Side-chain substitutions in a minibinder against the flagellar protein FliJ

The target, FliJ from Pseudomonadota: MADAFRLQSILDLSITRMDEAAKALAALMASEKDQTQKLQMLEQYRAEYQGQFMAAARTGLTPNQWSNYRAFLARIDDAIVHQQRQVDHSRDRAQAGQREWLDTRTRVKAFETLSDRHQVTVQRKQAKAEQRVADDRSGRQVNQD

The starting binder, 63 residues long: SDEEKQKEIDELVEELIKIQKEKGLGGIFSAPRIKPLFKLLADINKDDAIEFAKLMIKFMEKM

Folding the sequences together gives this model.
Amino acid sequence: MADAFRLQSILDLSITRMDEAAKALAALMASEKDQTQKLQMLEQYRAEYQGQFMAAARTGLTPNQWSNYRAFLARIDDAIVHQQRQVDHSRDRAQAGQREWLDTRTRVKAFETLSDRHQVTVQRKQAKAEQRVADDRSGRQVNQD
Amino acid sequence: SDEEKQKEIDELVEELIKIQKEKGLGGIFSAPRIKPLFKLLADINKDDAIEFAKLMIKFMEKM
Repeated sequence: MADAFRLQSILDLSITRMDEAAKALAALMASEKDQTQKLQMLEQYRAEYQGQFMAAARTGLTPNQWSNYRAFLARIDDAIVHQQRQVDHSRDRAQAGQREWLDTRTRVKAFETLSDRHQVTVQRKQAKAEQRVADDRSGRQVNQD
Repeated sequence: SDEEKQKEIDELVEELIKIQKEKGLGGIFSAPRIKPLFKLLADINKDDAIEFAKLMIKFMEKM
């Protein structure tokens, strides 16, 4: 059996690791939210520029104006594609962080169980020793007396 | 460097706002819409922000 000092040290370390994983997970979730908000903003700008394109088309556009509008929207679409990849990446990282945090929590529970079992074992040994001392003192000397 | 690129973006945005005022462009081409757009683009990729600003200048000059 590991002694109570070693078990407590291992449990304390596992709790520290769980807290660190929880803080890392929170940062990953905040990053995912930020990346998603950036994507939503780009999509809103794209929709607004598309609306301006359609309004301008009703009044007539030269071939150069049509080409420039299409290049403009294509550039926003390129930014959206790039940002979607960043959202997907940040989501994957947050999911990995959640798995890591759950693993650290499982280890904490395992060491809590071991610590509880050790405590029960120590208490049983103390109770047994106290019972033997009480038996020797009070009446287990019937053969003697 | 990122500092040099950010300085170039800031200069291009100032030129966009100058053109917007000279031509009386409103709505999505106004300063309150242009500034947050380029802050967003620069946060994503500063090279793309520079290229987009140059394209927008060319577009707005012909409006």

The site is a helical surface of FliJ, where the aromatic residues Y45, Y49, Y69 and F72 and the aliphatic L42, I76 and A79 lie among polar residues such as E48, N64, R75 and H82. The binder covers it with its second and third helices and a loop carrying I28 and F29.

Nothing here is measured: the structures are computed, and every effect on binding is a model's judgment of the interface. Each candidate is made from, and compared with, the best design so far, called the template. Substitutions are always in the binder.

Candidate 1. In the binder's third helix, D48 has no steady partner and F59 rests against target N68 and Y69. What follows from D48->I together with F59->I?

Prediction: The candidate ranks higher and becomes the template. I48 meets target A79, and I59 stays against target N68. Trading a carboxylate for a hydrocarbon beside alanine plausibly helps, but either substitution could be responsible.

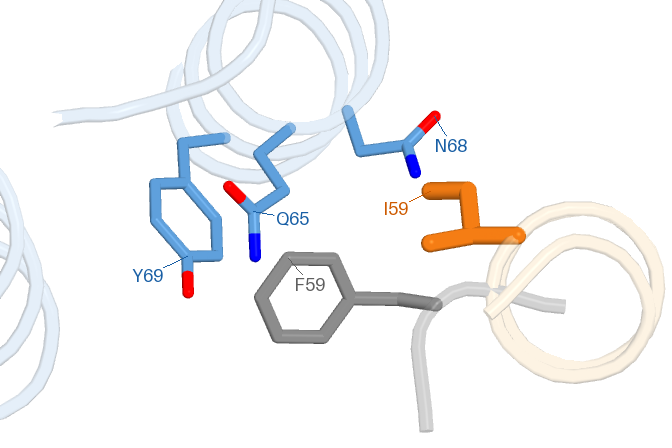
F59->I is shown with the old side chain in gray, the new one in orange, and target Q65, N68 and Y69 in blue. Here and below, any dashes link polar atoms that lie close in one sampled model; the text counts only contacts that most of the models share.

Candidate 2. K62, near the end of the same helix, makes no lasting contact with the target. What does K62->E do?

Prediction: Predicted affinity increases, and E62 is carried forward. The glutamate forms a hydrogen bond with target N64. A likely reason is that it can accept a bond from an amide, which the lysine side chain cannot.

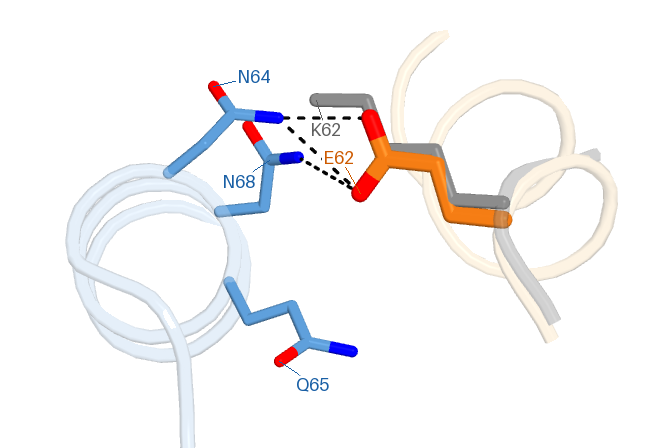
K62->E is shown near target N64, Q65 and N68, with the old binder laid onto the new pose.

Candidate 3. L41, in the binder's second helix, only grazes target L42 and A79. How does L41->R fare?

Prediction: It ranks far lower, and the template stands. The binder cannot be placed reliably, so there are no new contacts to read. Probably a long, charged side chain is hard to accommodate in these nonpolar surroundings, however little of the target the leucine touches.

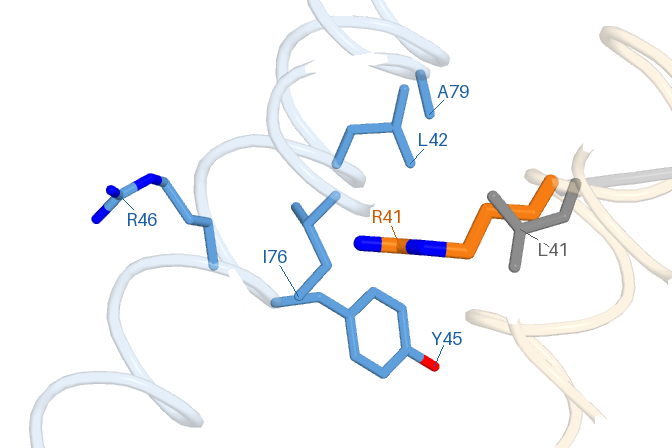
L41->R is overlaid on the template's pose beside target L42, Y45, I76 and A79.

Candidate 4. In the current template, I48 lies against target D78 and A79. What is the effect of I48->L?

Prediction: The ranking is about the same, and I48 stays. Leucine keeps both partners and adds target R75, while binder I28 loses a backbone hydrogen bond to target Y49. The two similarly sized aliphatic side chains seem to serve equally well.

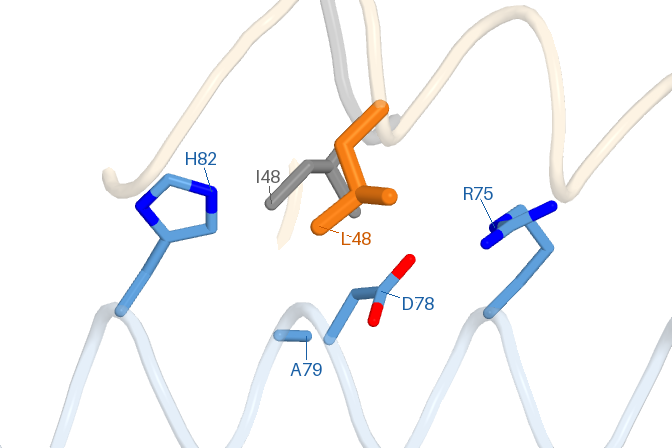
I48->L is shown with target R75, D78, A79 and H82.

Candidate 5. I44, in the binder's second helix, sits against target L42, H82 and Q83. What happens with I44->E?

Prediction: Predicted binding is much weaker, so I44 remains. Glutamate touches target H82 and hydrogen-bonds to it, but gives up the other two partners. Farther off, binder I28 switches its backbone hydrogen bond from target Y49 to Y45, binder F29 leaves target Y49, and binder R33 loses its backbone bond to target Y45. The new polar contact apparently cannot repay the lost nonpolar packing.

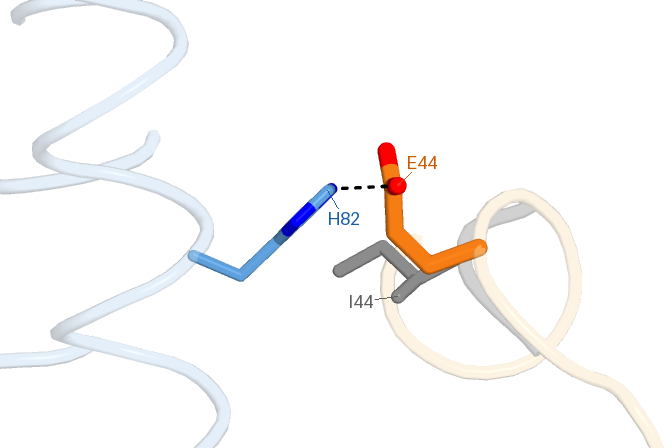
I44->E is shown beside target H82, with the old binder laid onto the new pose.

Candidate 6. Asparagine is polar but uncharged. What does I44->N do at that same contact with target L42, H82 and Q83?

Prediction: It is computed to be strongly unfavorable and is set aside. No dependable bound arrangement emerges. Together with the glutamate result, this suggests that the difficulty is polarity at position 44, with or without charge.

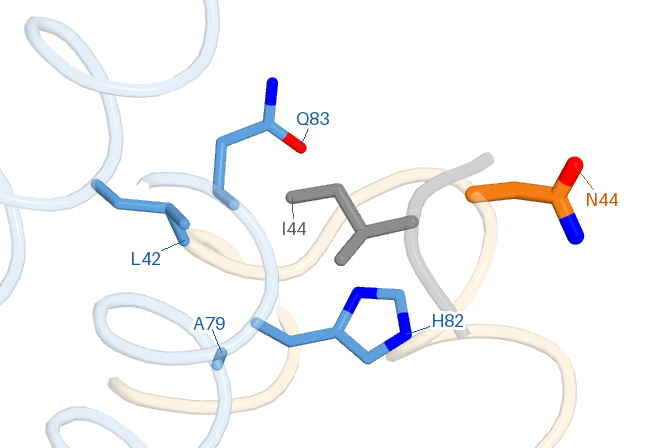
I44->N is overlaid on the template's pose with target L42, A79, H82 and Q83.

Candidate 7. One helical turn earlier, binder L40 nestles against target K38, M41 and L42. How does L40->Q compare?

Prediction: The candidate ranks far lower, and L40 is kept. Its position on the target is uncertain. Glutamine is close to leucine in size, so the likely cost is placing an amide against a patch made of methionine, leucine and the hydrocarbon stem of lysine.

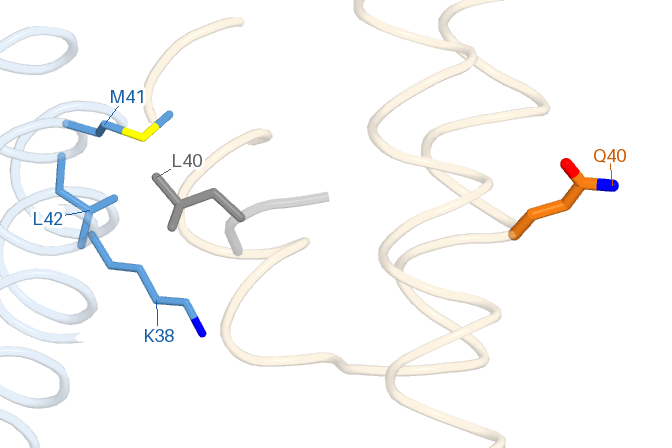
L40->Q is overlaid on the template's pose with target K38, M41 and L42.

Candidate 8. L37, also in the second helix, contacts target Y45 and Y49. What comes of L37->F?

Prediction: Predicted affinity is essentially unchanged, and the template keeps L37. The ring retains both tyrosines and reaches target F72, and binder L40 gains target Y45. However, binder R33 stops packing against that tyrosine and binder I48 leaves target D78. The gains and losses may simply cancel.

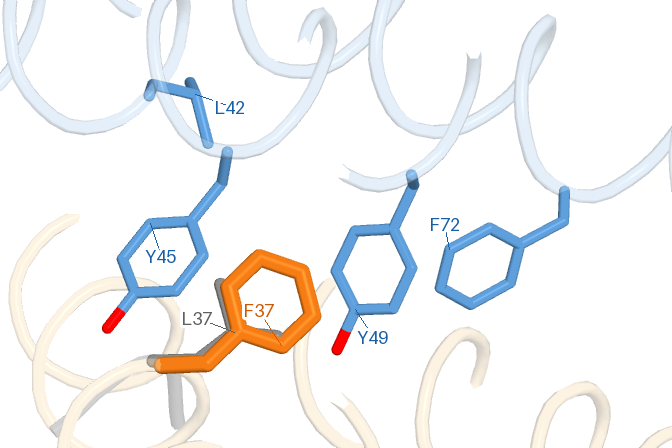
L37->F is shown among target L42, Y45, Y49 and F72.

Candidate 9. Binder F29 leans on target Y49 from the loop, and binder I59 now touches target N68, Y69 and F72. What results from F29->R with I59->Y?

Prediction: This candidate is predicted to bind much more weakly, and neither substitution is kept. R29 only brushes target Q52, and Y59 holds target N68 and F72 without Y69. Binder I28 and R33 lose their backbone hydrogen bonds to the target, and I28 also leaves target E48, although binder L40 gains target Y45. Removing the aromatic contact may unsettle the loop, but the two substitutions are not tested apart.

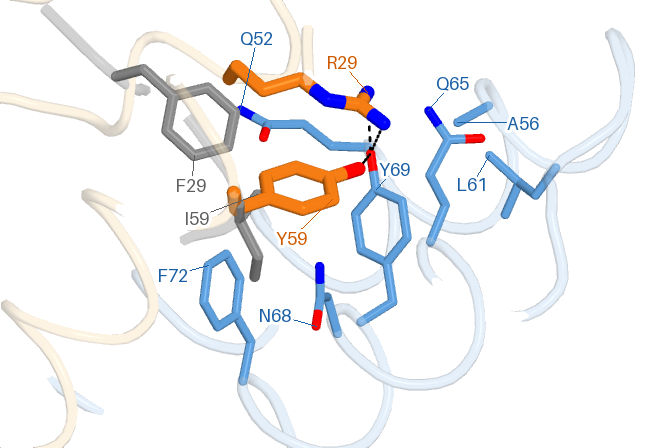
I59->Y and F29->R are shown with target residues including Q52, N68, Y69 and F72.

Candidate 10. Binder I28 touches target Y45, E48, Y49 and Q52, while binder P36, in the second helix, scarcely reaches target Y45. How do I28->Y and P36->M fare together?

Prediction: The pair ranks lower and is dropped. Y28 preserves the backbone hydrogen bond to target Y49 and most of the packing, but loses target Y45. M36 merely skims target M41 and Y45. A flat ring may fit here less well than branched isoleucine, though replacing the rigid proline could also matter.

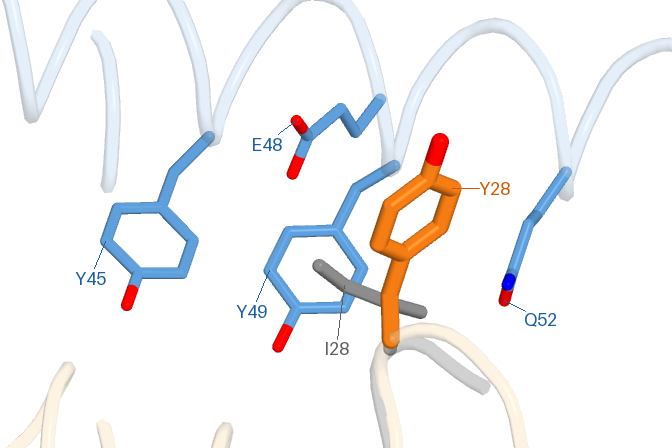
I28->Y is shown with target Y45, E48, Y49 and Q52.

Candidate 11. Binder L41 lightly touches target L42 and A79, and binder F52, in the third helix, presses on target F72, R75 and I76. What do L41->V and F52->R do?

Prediction: Predicted affinity decreases sharply, and the template is retained. The modelled complex is too uncertain to assign contacts. Arginine would bring positive charge close to target R75, and valine is shorter than leucine and less suited to a helix, so either or both could be at fault.

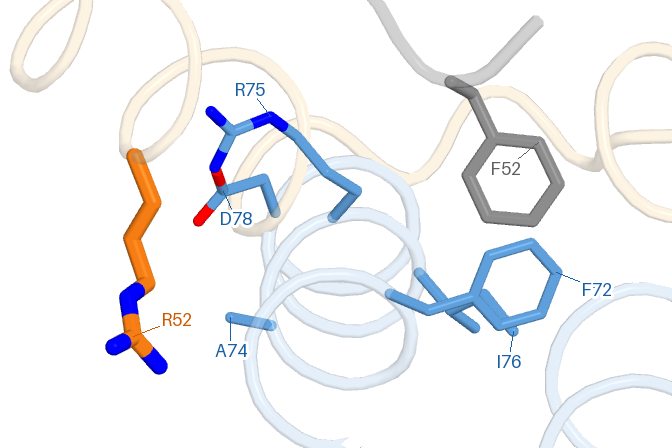
F52->R is overlaid on the template's pose near target F72, R75 and I76.

Candidate 12. Binder L37 lies on target Y45 and Y49, and binder I44 on target L42, H82 and Q83. What is expected of L37->F combined with I44->V?

Prediction: The combination is computed to be unfavorable and is not adopted. F37 keeps the tyrosines and adds target I76. V44 contacts target A79, H82 and Q83, with a backbone hydrogen bond to H82, but misses L42. Elsewhere, binder L55 gains target N68 and binder R33 stops packing against target Y45. Since L37->F alone is neutral, the shorter valine is the likelier cause, at least in this pairing.

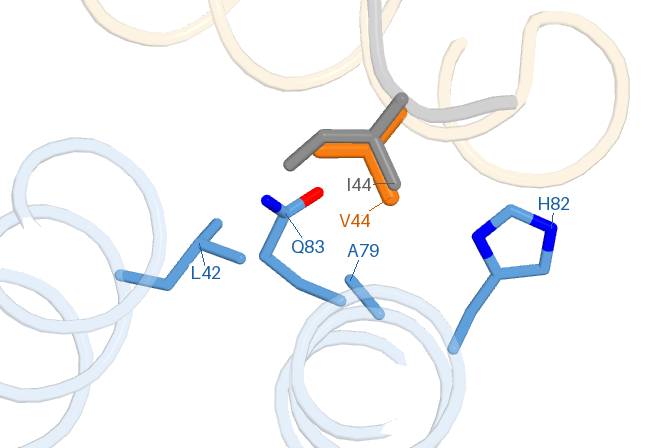
I44->V is shown with target L42, A79, H82 and Q83.

Candidate 13. Binder E62 hydrogen-bonds to target N64. What happens with E62->N?

Prediction: The candidate ranks about level with the template, which keeps E62. Asparagine instead makes a backbone hydrogen bond with target Q65. Negative charge therefore seems unnecessary here, and the earlier gain may owe something to removing lysine.

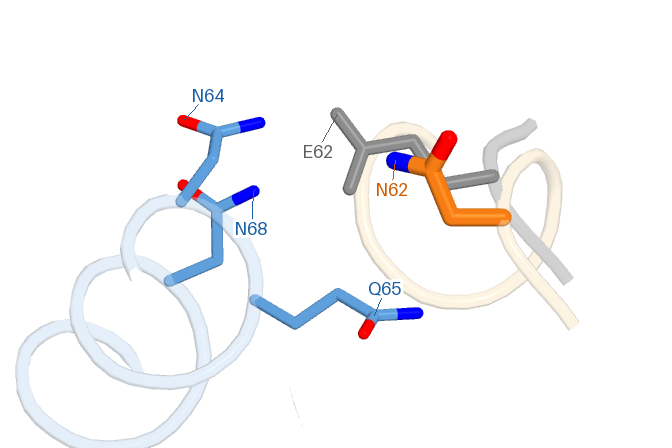
E62->N is shown beside target N64, Q65 and N68.

Candidate 14. Binder I59 is in contact with target N68, Y69 and F72. How does I59->W compare?

Prediction: Predicted binding is about as strong as before, and I59 stays. Tryptophan rests on target F72 alone, while binder E51 gains packing against target R75. The position appears to accept hydrophobic side chains of quite different sizes.

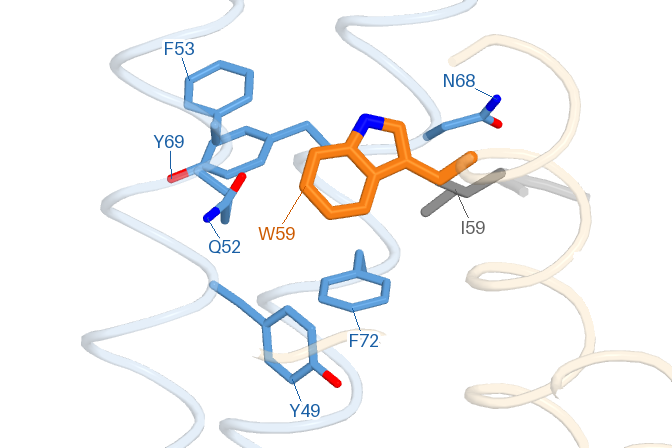
I59->W is shown with target residues including Y49, N68, Y69 and F72.

Candidate 15. The ring of binder F52 lies against target F72, R75 and I76. What is the effect of F52->A?

Prediction: The candidate is predicted to bind more tightly and becomes the template. Alanine touches only target F72, but its neighbors find new partners: binder L41 meets target I76, binder I48 meets target R75, and binder I44 trades target L42 for A79. The bulky ring may have been keeping the surrounding side chains from settling onto the target.

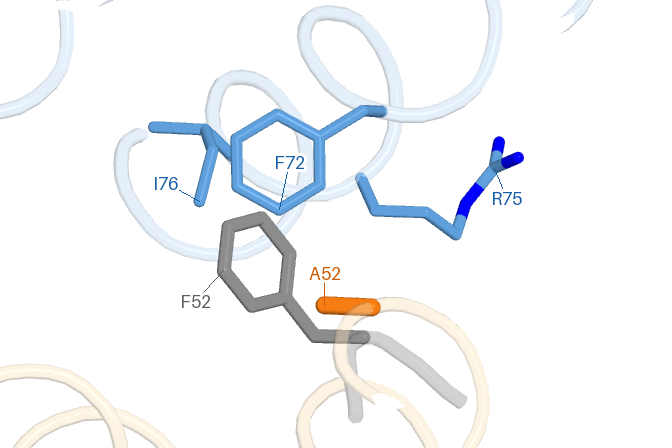
F52->A is shown with target F72, R75 and I76.

Candidate 16. N45, in the loop between the binder's second and third helices, makes only glancing contact with target H82. What does N45->S do?

Prediction: The ranking hardly moves, and N45 is retained. Serine has no steady partner on the target, which suggests that this position contributes little to the interface.

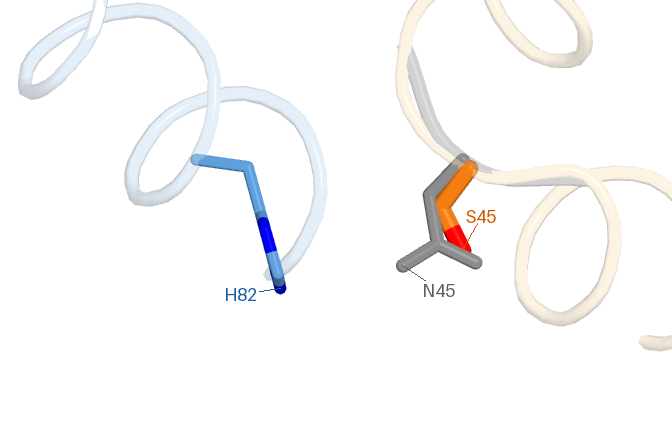
N45->S is shown beside target H82.

Candidate 17. Binder L41 now rests on target I76, while binder E62 hydrogen-bonds to target N64 and touches Q65. What follows from L41->R with E62->D?

Prediction: Predicted binding is far weaker, and both substitutions are discarded. No trustworthy placement of the binder is found. L41->R alone has a similar effect on the earlier template, so arginine probably suffices to explain this, leaving the effect of aspartate unknown.

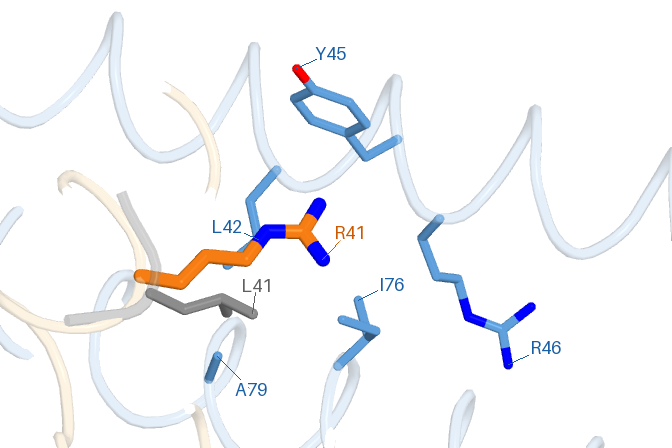
L41->R is overlaid on the template's pose near target L42, R46, I76 and A79.

Candidate 18. R33, in the binder's second helix, forms a salt bridge with target E48 and meets target Y45 through packing and a backbone hydrogen bond. How does R33->K fare?

Prediction: It is computed to be roughly neutral, and R33 stays. Lysine preserves the salt bridge and the backbone bond but not the packing. Those polar interactions may be what matters, and either basic residue can supply them.

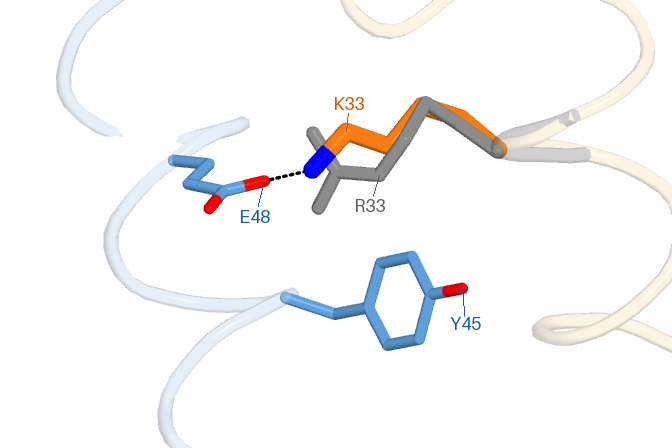
R33->K is shown with target Y45 and E48.

Candidate 19. Binder E62 has its hydrogen bond to target N64 and its contact with target Q65. What comes of E62->Q?

Prediction: Predicted affinity is about the same, so E62 remains. Glutamine stays against target Q65 and hydrogen-bonds to target N68 instead. This cluster of amides seems to offer a polar residue alternative partners.

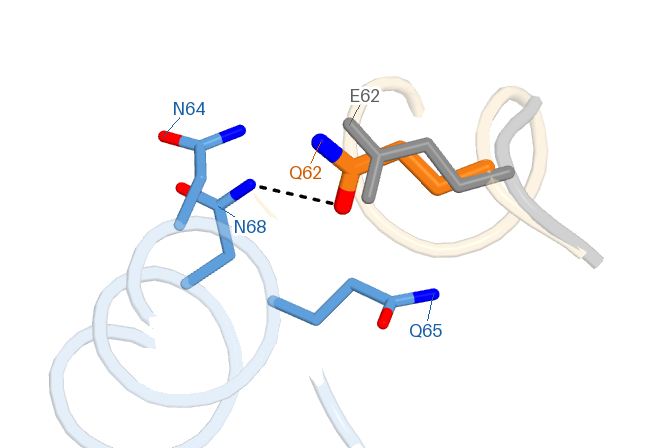
E62->Q is shown with target N64, Q65 and N68.

The best design overall is candidate 15, which carries D48->I, F52->A, F59->I and K62->E. It ranks far higher than the start, and its interface is modelled with confidence.

Its sequence: SDEEKQKEIDELVEELIKIQKEKGLGGIFSAPRIKPLFKLLADINKDIAIEAAKLMIKIMEEM

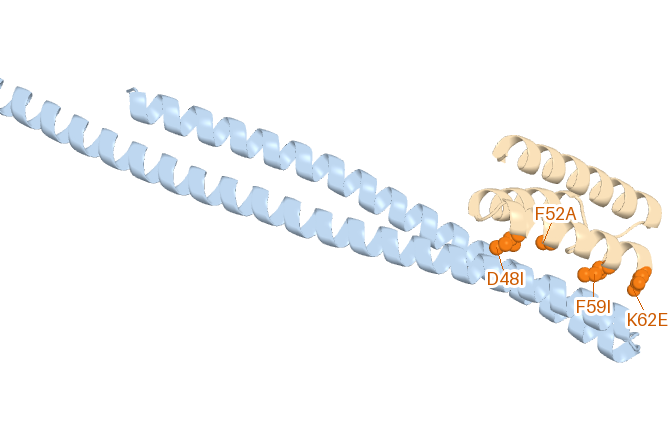
The final complex is shown with the target in pale blue, the binder in pale orange, and the side chains that differ from the start as orange spheres.

Against FliJ, the predictions favor a closely fitted hydrophobic face with polar contacts at its margins. In the binder's second helix, that means leucine at 40 against target K38, M41 and L42, leucine at 41 against target I76, and isoleucine at 44 against target A79 and Q83. Target Y45 and Y49 are covered by the binder's I28, F29 and either leucine or phenylalanine at 37, while arginine or lysine at binder position 33 pairs with target E48.

In the binder's third helix, they favor isoleucine or leucine at 48 and a small alanine at 52. Binder L55, M56 and a hydrophobic residue at 59 gather around target F72. At binder position 62, glutamate, glutamine or asparagine suits the amide-rich patch of target N64, Q65 and N68.

The predictions argue against polar or charged side chains at binder positions 40, 41 and 44, and against lysine at 62. Valine at 44, tyrosine at 28 and arginine at 29 or 52 are also suspect, though each appears only in a pair of substitutions. Extra bulk brings no predicted gain at 37 or 59, and at 52 alanine outranks phenylalanine, so the fit of the whole face appears to count for more than how much any one side chain touches.